A minibinder against a DUF86 domain-containing protein

The surface that the binder covered was a set of helical faces, rich in aromatic side chains and glutamates, beside an exposed and largely hydrophobic loop. It belonged to a DUF86 domain-containing protein from a Thermoprotei archaeon, and the binder was a three-helix design of 91 residues. Every structure and binding effect described here was predicted by computation, and none was measured.

Target sequence: MKLNWKEIKKLCIIRLKHLLNLLEKYGYSCKLTINDIEIWFSAPTFYPNIIPDVELDALLLHEIIELCEIKKMKIPLTHDIFIKYSNEVELAHAISLRIQLPIAMDFKWKKFIRTYAKLIREYLNEDLPEHIRNTYRKILNEYQEALKLIS

Starting binder sequence: FFFIGRRASTEFYAFLSRLKKRVERRAGPGNLLENLTPEEFREVQEKMERILEKFRRRARYFYLSEELVEQAVEELREFLREEFRKFLSQN

The two are predicted to dock like this:
């Protein structure tokens, strides 16, 4: 079966309870509804039809945590979220990577860890608000240490 | 993963928003297609190419082959072209 972003949305919905229970085991609590996921994947932005070569549950979990962080920030889930709240979405992305790392280590999601260690370095080449830059610097160090442990 | 596409589109929308304000300060509210200068059209094309090159570099971390990378880049190119067409047709 060819996976695309619509199938990723569907899998986030189907596995939502499982993914939230997994997060709870690692001390991360959040509440999401199916409607939250529907909105998250319907807001206007570019949705690639080609899904990357990383562990599938890593992709799903990443989106769930990122959306959880958005809700914890009390940002409305509106159609213009990626335009209006782009700094908040960037911070949620960074926090998701941090929260996800211990889980990725335990499940041995090596493709995910290697990919994001490289990608976080690329993010630091961008013009970022200082608090977001500092967050990425810390996360990069954590991913680099994780790479040593999985090699 | 989805974040690299979100960032690309957000960067383009922010650029288009700034361009719209510049044009409206110069020519007032109105038909953007008629009011953009040839230099501004070139500026949009250059911005698109910068966004696409950034996306290509990042997509290489995610895909197994250059064929898949280029396919993803072309999907984004068509998306940006369509968003620009929509931008030009607003009043």
């Amino acid at each position: 079966m060819k996976l695309n972003w619509k199938e990723i949305k569907k899998l986030c919905i189907i596995r939502l309870k499982h993914l939230l229970n997994l997060l709870e085991k690692y001390g991360y609590s959040c509440k999401l509804t199916i409607n939250d996921i529907e909105i998250w994947f319907s807001a206007p932005t570019f949705y690639p039809n080609i899904i990357p070569d990383v562990e599938l549950d890593a992709l799903l979990l990443h989106e769930i945590i990122e959306l959880c962080e958005i809700k914890k920030m009390k940002i409305p889930l509106t159609h213009d979220i990626f335009i209006k709240y782009s700094n908040e979405v960037e911070l949620a992305h960074a926090i998701s990577l941090r929260i996800q790392l211990p889980i990725a280590m335990d499940f041995k999601w090596k493709k995910f860890i290697r990919t994001y260690a490289k990608l976080i370095r690329e993010y630091l080449n961008e013009d970022l608000p200082e608090h977001i830059r500092n967050t990425y610097r810390k996360i990069l160090n954590e991913y680099q240490e994780a790479l040593k442990l999985i090699s | 993963f989805f974040f690299i596409g979100r960032r690309a589109s957000t960067e383009f929308y922010a650029f288009l928003s700034r361009l719209k304000k510049r044009v409206e300060r110069r020519a007032g509210p109105g038909n953007l297609l008629e009011n953009l200068t040839p230099e501004e059209f070139r500026e949009v094309q250059e911005k698109m190419e910068r966004i696409l090159e950034k996306f290509r570099r990042r997509a290489r971390y995610f895909y197994l082959s250059e064929e898949l990378v280029e396919q993803a880049v072309e999907e984004l190119r068509e998306f940006l072209r369509e968003e620009f067409r929509k931008f030009l047709s607003q009043n």

Each mutant was compared with the parent sequence, meaning the best design up to that point. All mutations were made in the binder.

1. Phenylalanine 62 to leucine, in the second helix, was predicted to be harmless. The ring had lain against target Pro52, Thr115, Tyr116 and Leu119. Leucine let go of Thr115 and Tyr116 but kept the others, along with a backbone hydrogen bond to target Asp53, so a smaller hydrophobic group apparently sufficed. With nothing gained, the parent sequence stayed.

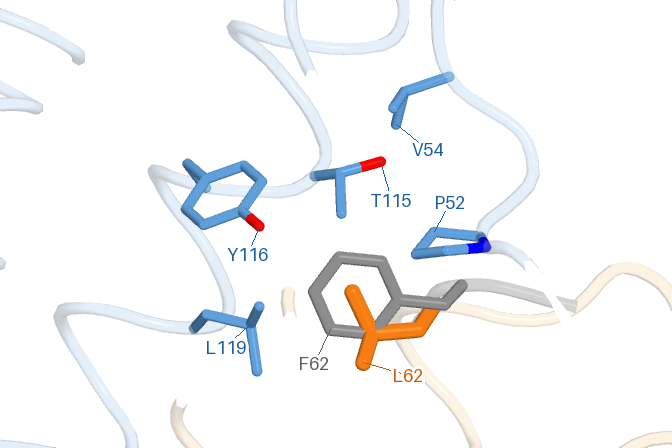
Phenylalanine 62 to leucine near target Pro52, Thr115, Tyr116 and Leu119, with the old side chain gray, the new one orange and target residues blue. Here and below, any dashes link polar atoms that lie close in one sampled model; only those that persist from model to model count as bonds in the text.

2. Leucine 68 to phenylalanine and alanine 72 to phenylalanine, both in the third helix, were together computed to be very unfavorable. The original residues had only grazed the target loop, both at Ile50 and the alanine also at Phe46. The mutant could not be placed reliably on the target, so crowding by the rings was only a guess. Both mutations were dropped.

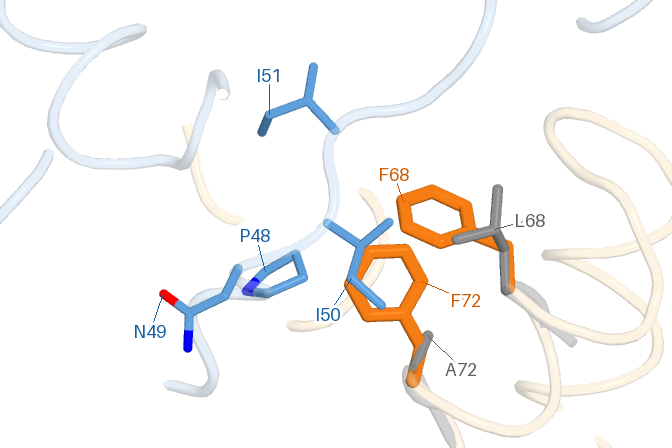
Leucine 68 to phenylalanine and alanine 72 to phenylalanine, laid onto the earlier design's pose beside target Pro48, Asn49, Ile50 and Ile51.

3. Phenylalanine 2 to leucine, in the first helix, left predicted binding about the same. The ring had occupied a pocket formed by target Trp5, Ile8, Phe41, Pro48 and Glu63. Leucine reached all but Ile8, which seemed to be enough in this background. The parent sequence kept its phenylalanine.

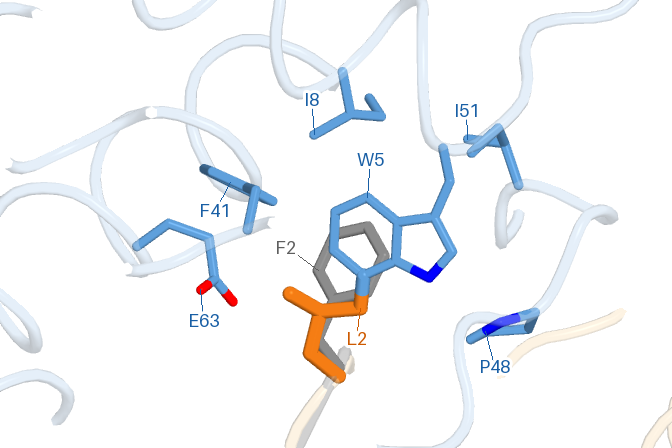
Phenylalanine 2 to leucine among target Trp5, Ile8, Phe41, Pro48 and Glu63.

4. Phenylalanine 1 to leucine with phenylalanine 3 to methionine gave a predicted loss. At the binder's N terminus, leucine preserved the contacts with target Pro48 and Pro52 and the backbone hydrogen bond to Tyr116, and added Ile51. Methionine held target Val89 and His93 but lost Glu90 and Tyr123. The missing ring at position 3 was a plausible cause, though untested alone, and neither mutation was kept.

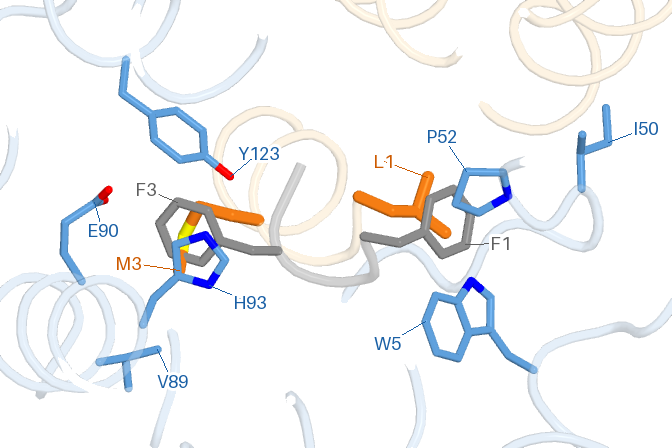
Phenylalanine 1 to leucine and phenylalanine 3 to methionine, with target Pro52, Val89, Glu90, His93 and Tyr123.

5. With arginine 6 to lysine and lysine 54 to phenylalanine, the modelled interaction got weaker. In the first helix, lysine retained the arginine's salt bridges to target Glu63 and Glu66 but no longer touched Trp40. Position 54, in the second helix, only brushed target Glu126 either way. Arginine's flat guanidinium group may have offered packing that charge alone could not replace, though the mutations were not separated. Both were discarded.

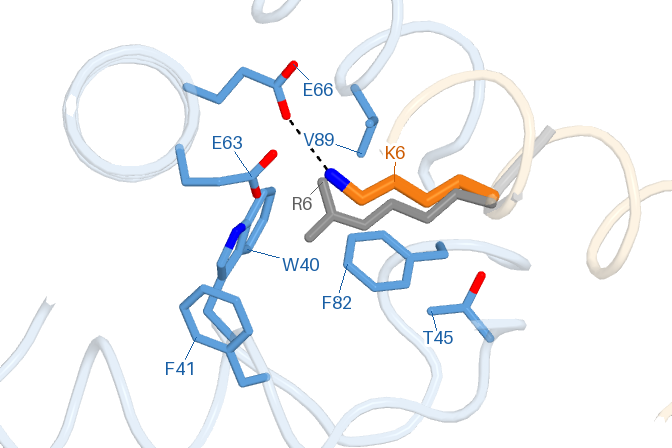
Arginine 6 to lysine near target Trp40, Thr45, Glu63, Glu66 and Phe82.

6. Alanine 14 to isoleucine and tyrosine 63 to aspartate produced a predicted gain. In the loop after the second helix, the tyrosine had rested on target Ile50 and Pro52 and hydrogen-bonded to the Ile50 backbone. Aspartate exchanged this for a salt bridge with target Arg114, while the isoleucine, in the first helix, just reached target Ser86. The charge pair may have helped, but the credit belonged to both mutations together, and this mutant became the parent sequence.

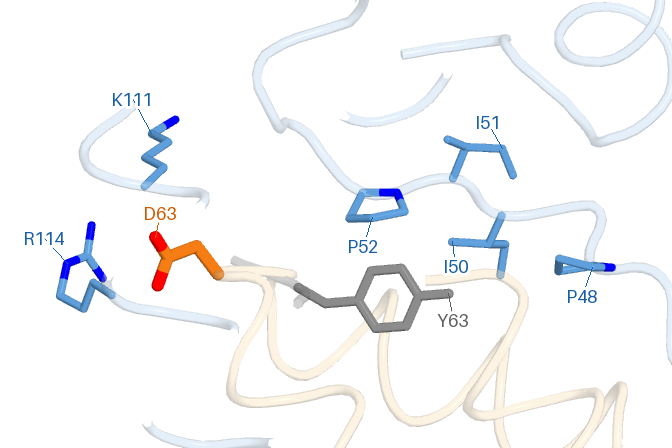
Tyrosine 63 to aspartate with target Ile50, Pro52, Lys111 and Arg114.

7. The mutant carrying glutamate 75 to tryptophan and phenylalanine 79 to isoleucine was predicted to bind much more weakly. From the third helix, the glutamate had hydrogen-bonded to the backbone and side chain of target Asn49. Tryptophan lay along Phe46, Tyr47 and Pro48 without those bonds, and isoleucine kept target Phe46 but lost Thr45. Extra bulk seemed a poor substitute for polar anchoring on this loop, and the pair was rejected.

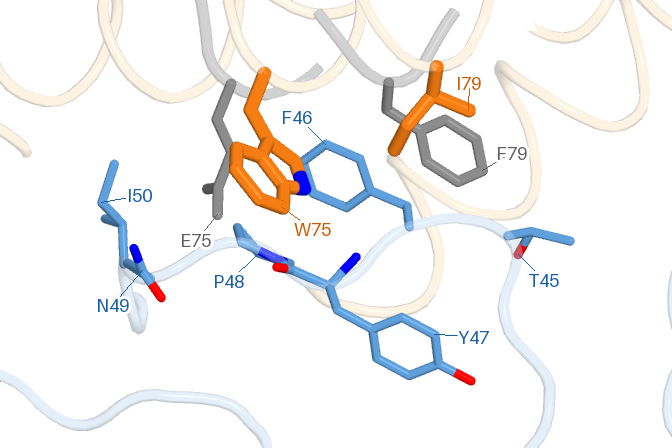
Glutamate 75 to tryptophan and phenylalanine 79 to isoleucine beside target Thr45, Phe46, Tyr47, Pro48 and Asn49.

8. Phenylalanine 2 to tyrosine plus arginine 58 to histidine was predicted to be harmful. Tyrosine stayed with target Trp5, Ile8 and Pro48 but lost Phe41, Ile51, Leu59 and Glu63, perhaps because its hydroxyl suited the mostly hydrophobic pocket poorly. In the second helix, histidine remained against target Leu119 but gave up the salt bridges to Glu122 and Glu126. Either could have mattered, and neither was retained.

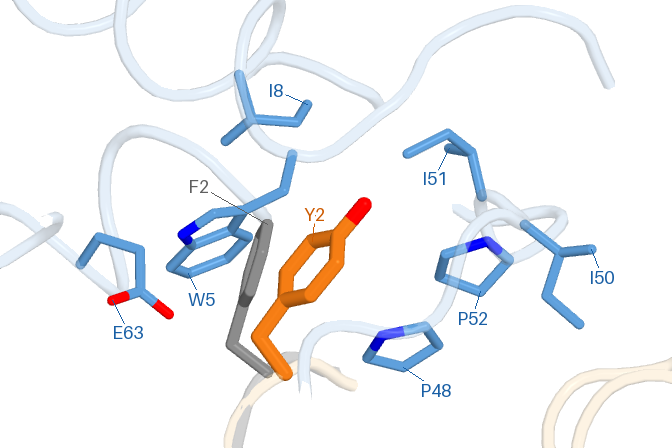
Phenylalanine 2 to tyrosine near target Trp5, Ile8, Pro48, Ile51 and Glu63.

9. A large predicted loss followed phenylalanine 3 to methionine with tyrosine 61 to arginine. Methionine again failed to reach target Tyr123. In the second helix, the tyrosine had spanned target Lys118, Leu119 and Glu122, with a hydrogen bond to Glu122 and a backbone one to Thr115. Arginine touched Lys118 and formed a salt bridge with Glu122, which apparently could not make up for removing both rings. The parent sequence stood.

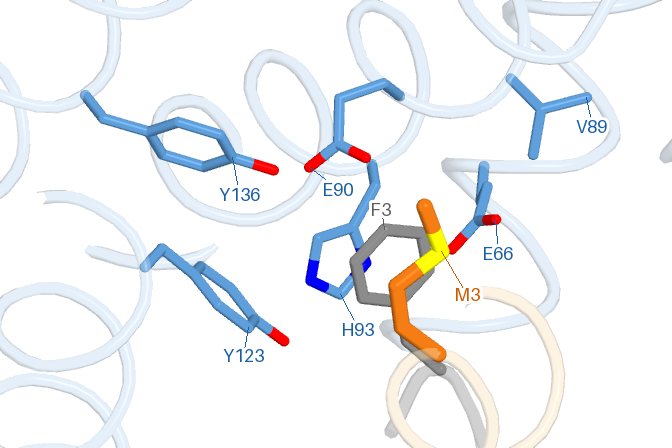
Phenylalanine 3 to methionine among target Val89, Glu90, His93 and Tyr123.

10. Glutamate 75 to lysine, on its own, was computed to be unfavorable. Lysine still touched target Phe46 and Asn49, but the Pro48 contact and the hydrogen bonds to Asn49 disappeared. This suggested that the site wanted a hydrogen-bond acceptor, which an ammonium group cannot be. The glutamate stayed.

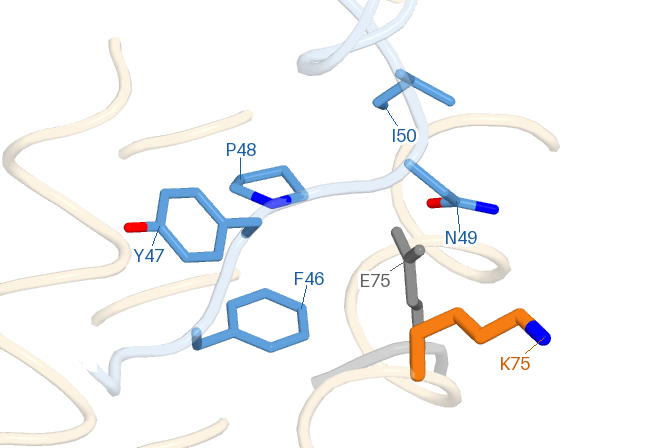
Glutamate 75 to lysine beside target Phe46, Pro48 and Asn49.

11. Arginine 6 to glutamine and serine 9 to isoleucine made the modelled interaction far weaker. Glutamine kept target Thr45 and Phe82 but lost Trp40 and, being neutral, the salt bridges to Glu63 and Glu66. Further along the first helix, the serine had sat against target Thr45, which isoleucine only skimmed. Leaving those glutamates without their partner probably contributed, although the isoleucine's share was unknown. Both mutations were set aside.

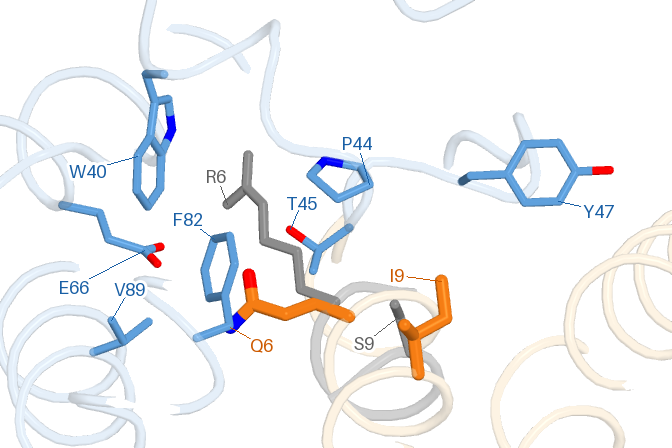
Arginine 6 to glutamine and serine 9 to isoleucine near target Trp40, Thr45, Glu66 and Phe82.

12. Lysine 54 to histidine together with arginine 57 to asparagine was predicted to be harmful. These second-helix residues had formed salt bridges with target Glu126 and Glu122, respectively, and neither replacement held a lasting contact. The binder's Arg58 also lost its bridge to Glu122. This acidic stretch seemed to favor long, positive side chains, and the parent sequence kept them.

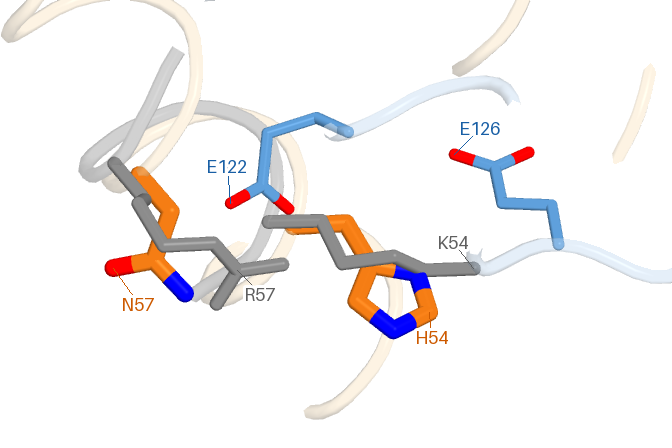
Lysine 54 to histidine and arginine 57 to asparagine opposite target Glu122 and Glu126.

13. For tyrosine 61 to lysine with alanine 72 to tyrosine, the result was a predicted loss. Lysine still lay across target Lys118, Leu119 and Glu122, but without the hydrogen bonds to Thr115 and Glu122. The new tyrosine kept the alanine's contact with target Ile50 and added a hydrogen bond to its backbone. That bond may have been outweighed by the losses at position 61, or the ring may itself have fitted poorly. Neither mutation went forward.

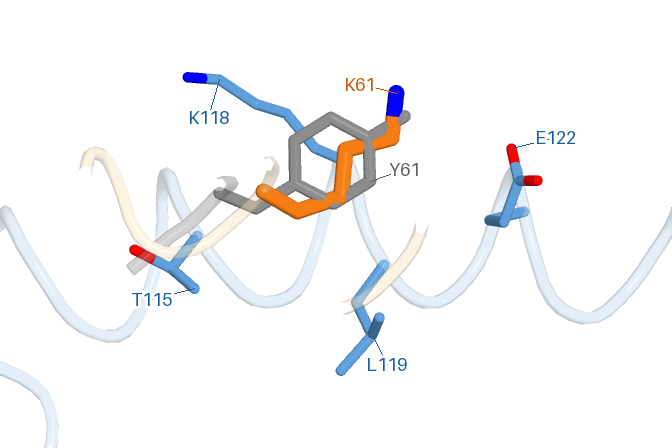
Tyrosine 61 to lysine with target Thr115, Lys118, Leu119 and Glu122.

14. The mutant with arginine 7 to histidine and glutamine 71 to arginine was predicted to bind more tightly. In the first helix, histidine gave up salt bridges to target Glu90 and Glu126 and contact with Tyr123, barely reaching Glu126. Position 71, in the third helix, grazed target Ile50 before and after. The binder's Arg58 now lay against Tyr123 and its Lys54 against Glu126, but the contacts did not clearly explain the gain. Both mutations entered the parent sequence.

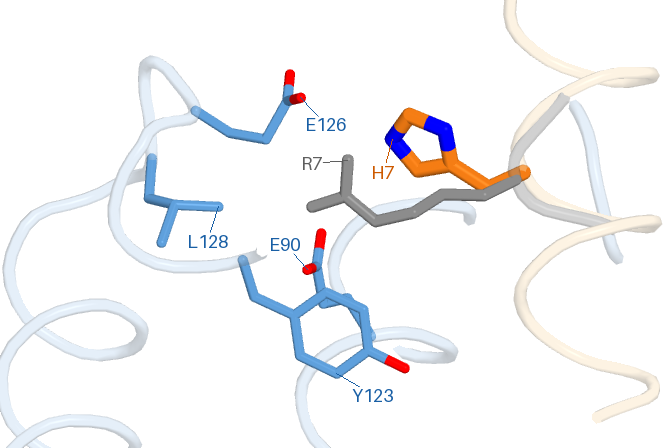
Arginine 7 to histidine near target Glu90, Tyr123 and Glu126.

15. Phenylalanine 2 to leucine, repeated in this background, was computed to be unfavorable. Leucine kept target Phe41 and Glu63 and picked up Tyr47, but lost Trp5, Ile8, Pro48, Ile51 and Leu59. The ring now had more partners than in the starting design, which may be why shrinking it carried a cost it had not before. Phenylalanine was retained.

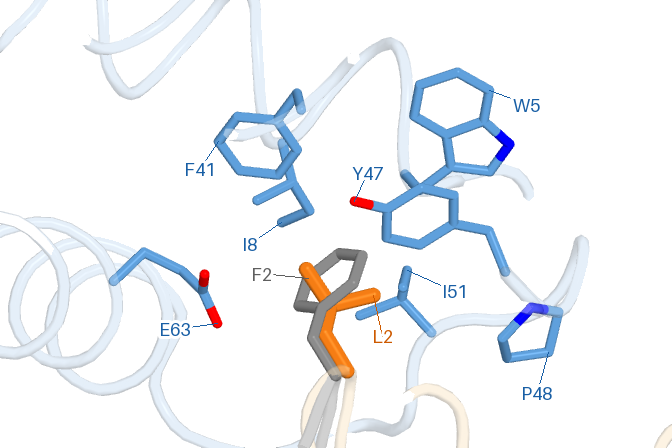
Phenylalanine 2 to leucine among target Trp5, Ile8, Phe41, Tyr47, Ile51 and Glu63.

16. Leucine 64 to alanine and glutamate 75 to aspartate brought a large predicted loss. In the binder's loop, the alanine touched target Ile50 where the leucine had touched Pro52. Aspartate preserved the charge but contacted only target Phe46, losing Pro48 and the hydrogen bonds to Asn49. Its carboxylate was probably too close to the backbone to reach, although the alanine may also have contributed. The pair was dropped.

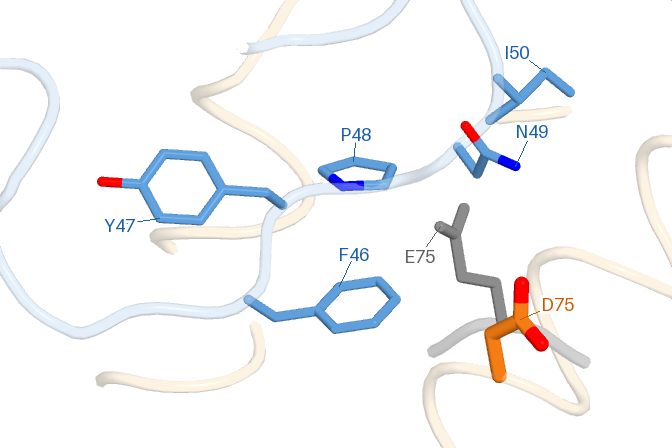
Glutamate 75 to aspartate beside target Phe46, Pro48 and Asn49.

17. Alanine 72 to leucine was predicted to be helpful. Where the methyl group had only skimmed target Phe46 and Ile50, leucine settled against both and against Pro48. The binder's Glu75 lost its hydrogen bond to the Asn49 side chain but kept the one to the backbone. Leucine seemed to fill a hydrophobic gap, whereas aromatic rings here had appeared only in unfavorable double mutants. This became the parent sequence.

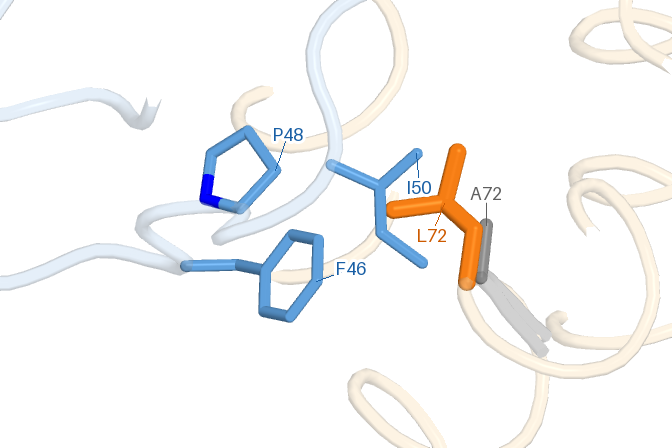
Alanine 72 to leucine against target Phe46, Pro48 and Ile50.

18. Serine 17 to valine with tyrosine 61 to leucine was computed to be strongly unfavorable. Position 17, in the first helix, had no lasting contact with the target in either form. Leucine kept target Lys118 and Leu119 but lost Glu122 and the backbone hydrogen bond to Thr115. Hydrophobic packing alone seemed unable to replace the tyrosine, though an indirect effect of the valine could not be excluded. Neither mutation was kept.

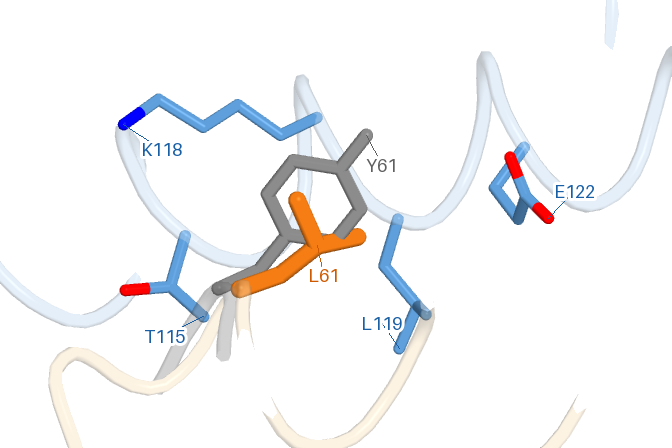
Tyrosine 61 to leucine with target Thr115, Lys118, Leu119 and Glu122.

The best design was mutant 17, predicted to bind far more tightly than the starting design, with a confidently modelled interface. It carried arginine 7 to histidine, alanine 14 to isoleucine, tyrosine 63 to aspartate, glutamine 71 to arginine and alanine 72 to leucine.

Final binder sequence: FFFIGRHASTEFYIFLSRLKKRVERRAGPGNLLENLTPEEFREVQEKMERILEKFRRRARYFDLSEELVERLVEELREFLREEFRKFLSQN

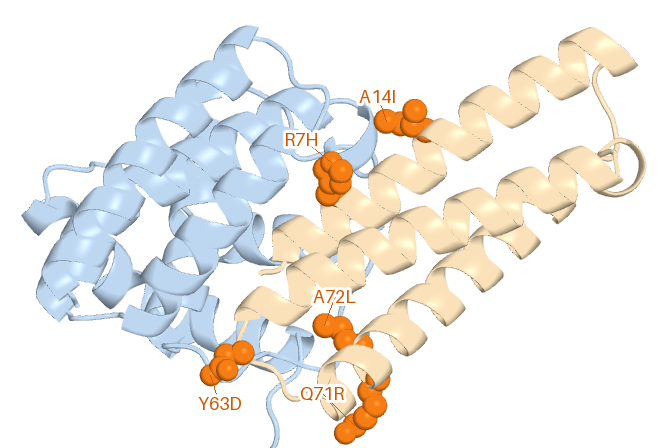
The whole final complex, with the target pale blue, the binder pale orange and the side chains that differ from the start as orange spheres.

On the binder's first helix, the predictions favored phenylalanine at position 2 for the pocket around target Trp5 and Phe41, phenylalanine at 3 against His93 and Tyr123, and arginine at 6 to meet Trp40, Glu63 and Glu66. On the second, they favored long, positive side chains at 54, 57 and 58 facing target Glu122 and Glu126, tyrosine at 61 for both packing and hydrogen bonding, and a hydrophobic residue at 62. For the target loop from Phe46 to Ile50, they favored leucine at binder position 72 and glutamate at 75 to accept a hydrogen bond from the Asn49 backbone, with Phe79 alongside. Aspartate at 63 and histidine at 7 were each favored only as part of a pair.

The predictions argued against shrinking the ring at position 2, removing the charge at 6, replacing the rings at 3 and 61, placing aromatic bulk at 68 and 72, and shortening, enlarging or reversing the charge of Glu75. Much of that evidence came from double mutants; single mutations directly supported the preferences for Leu72, Glu75 and, in the later background, Phe2.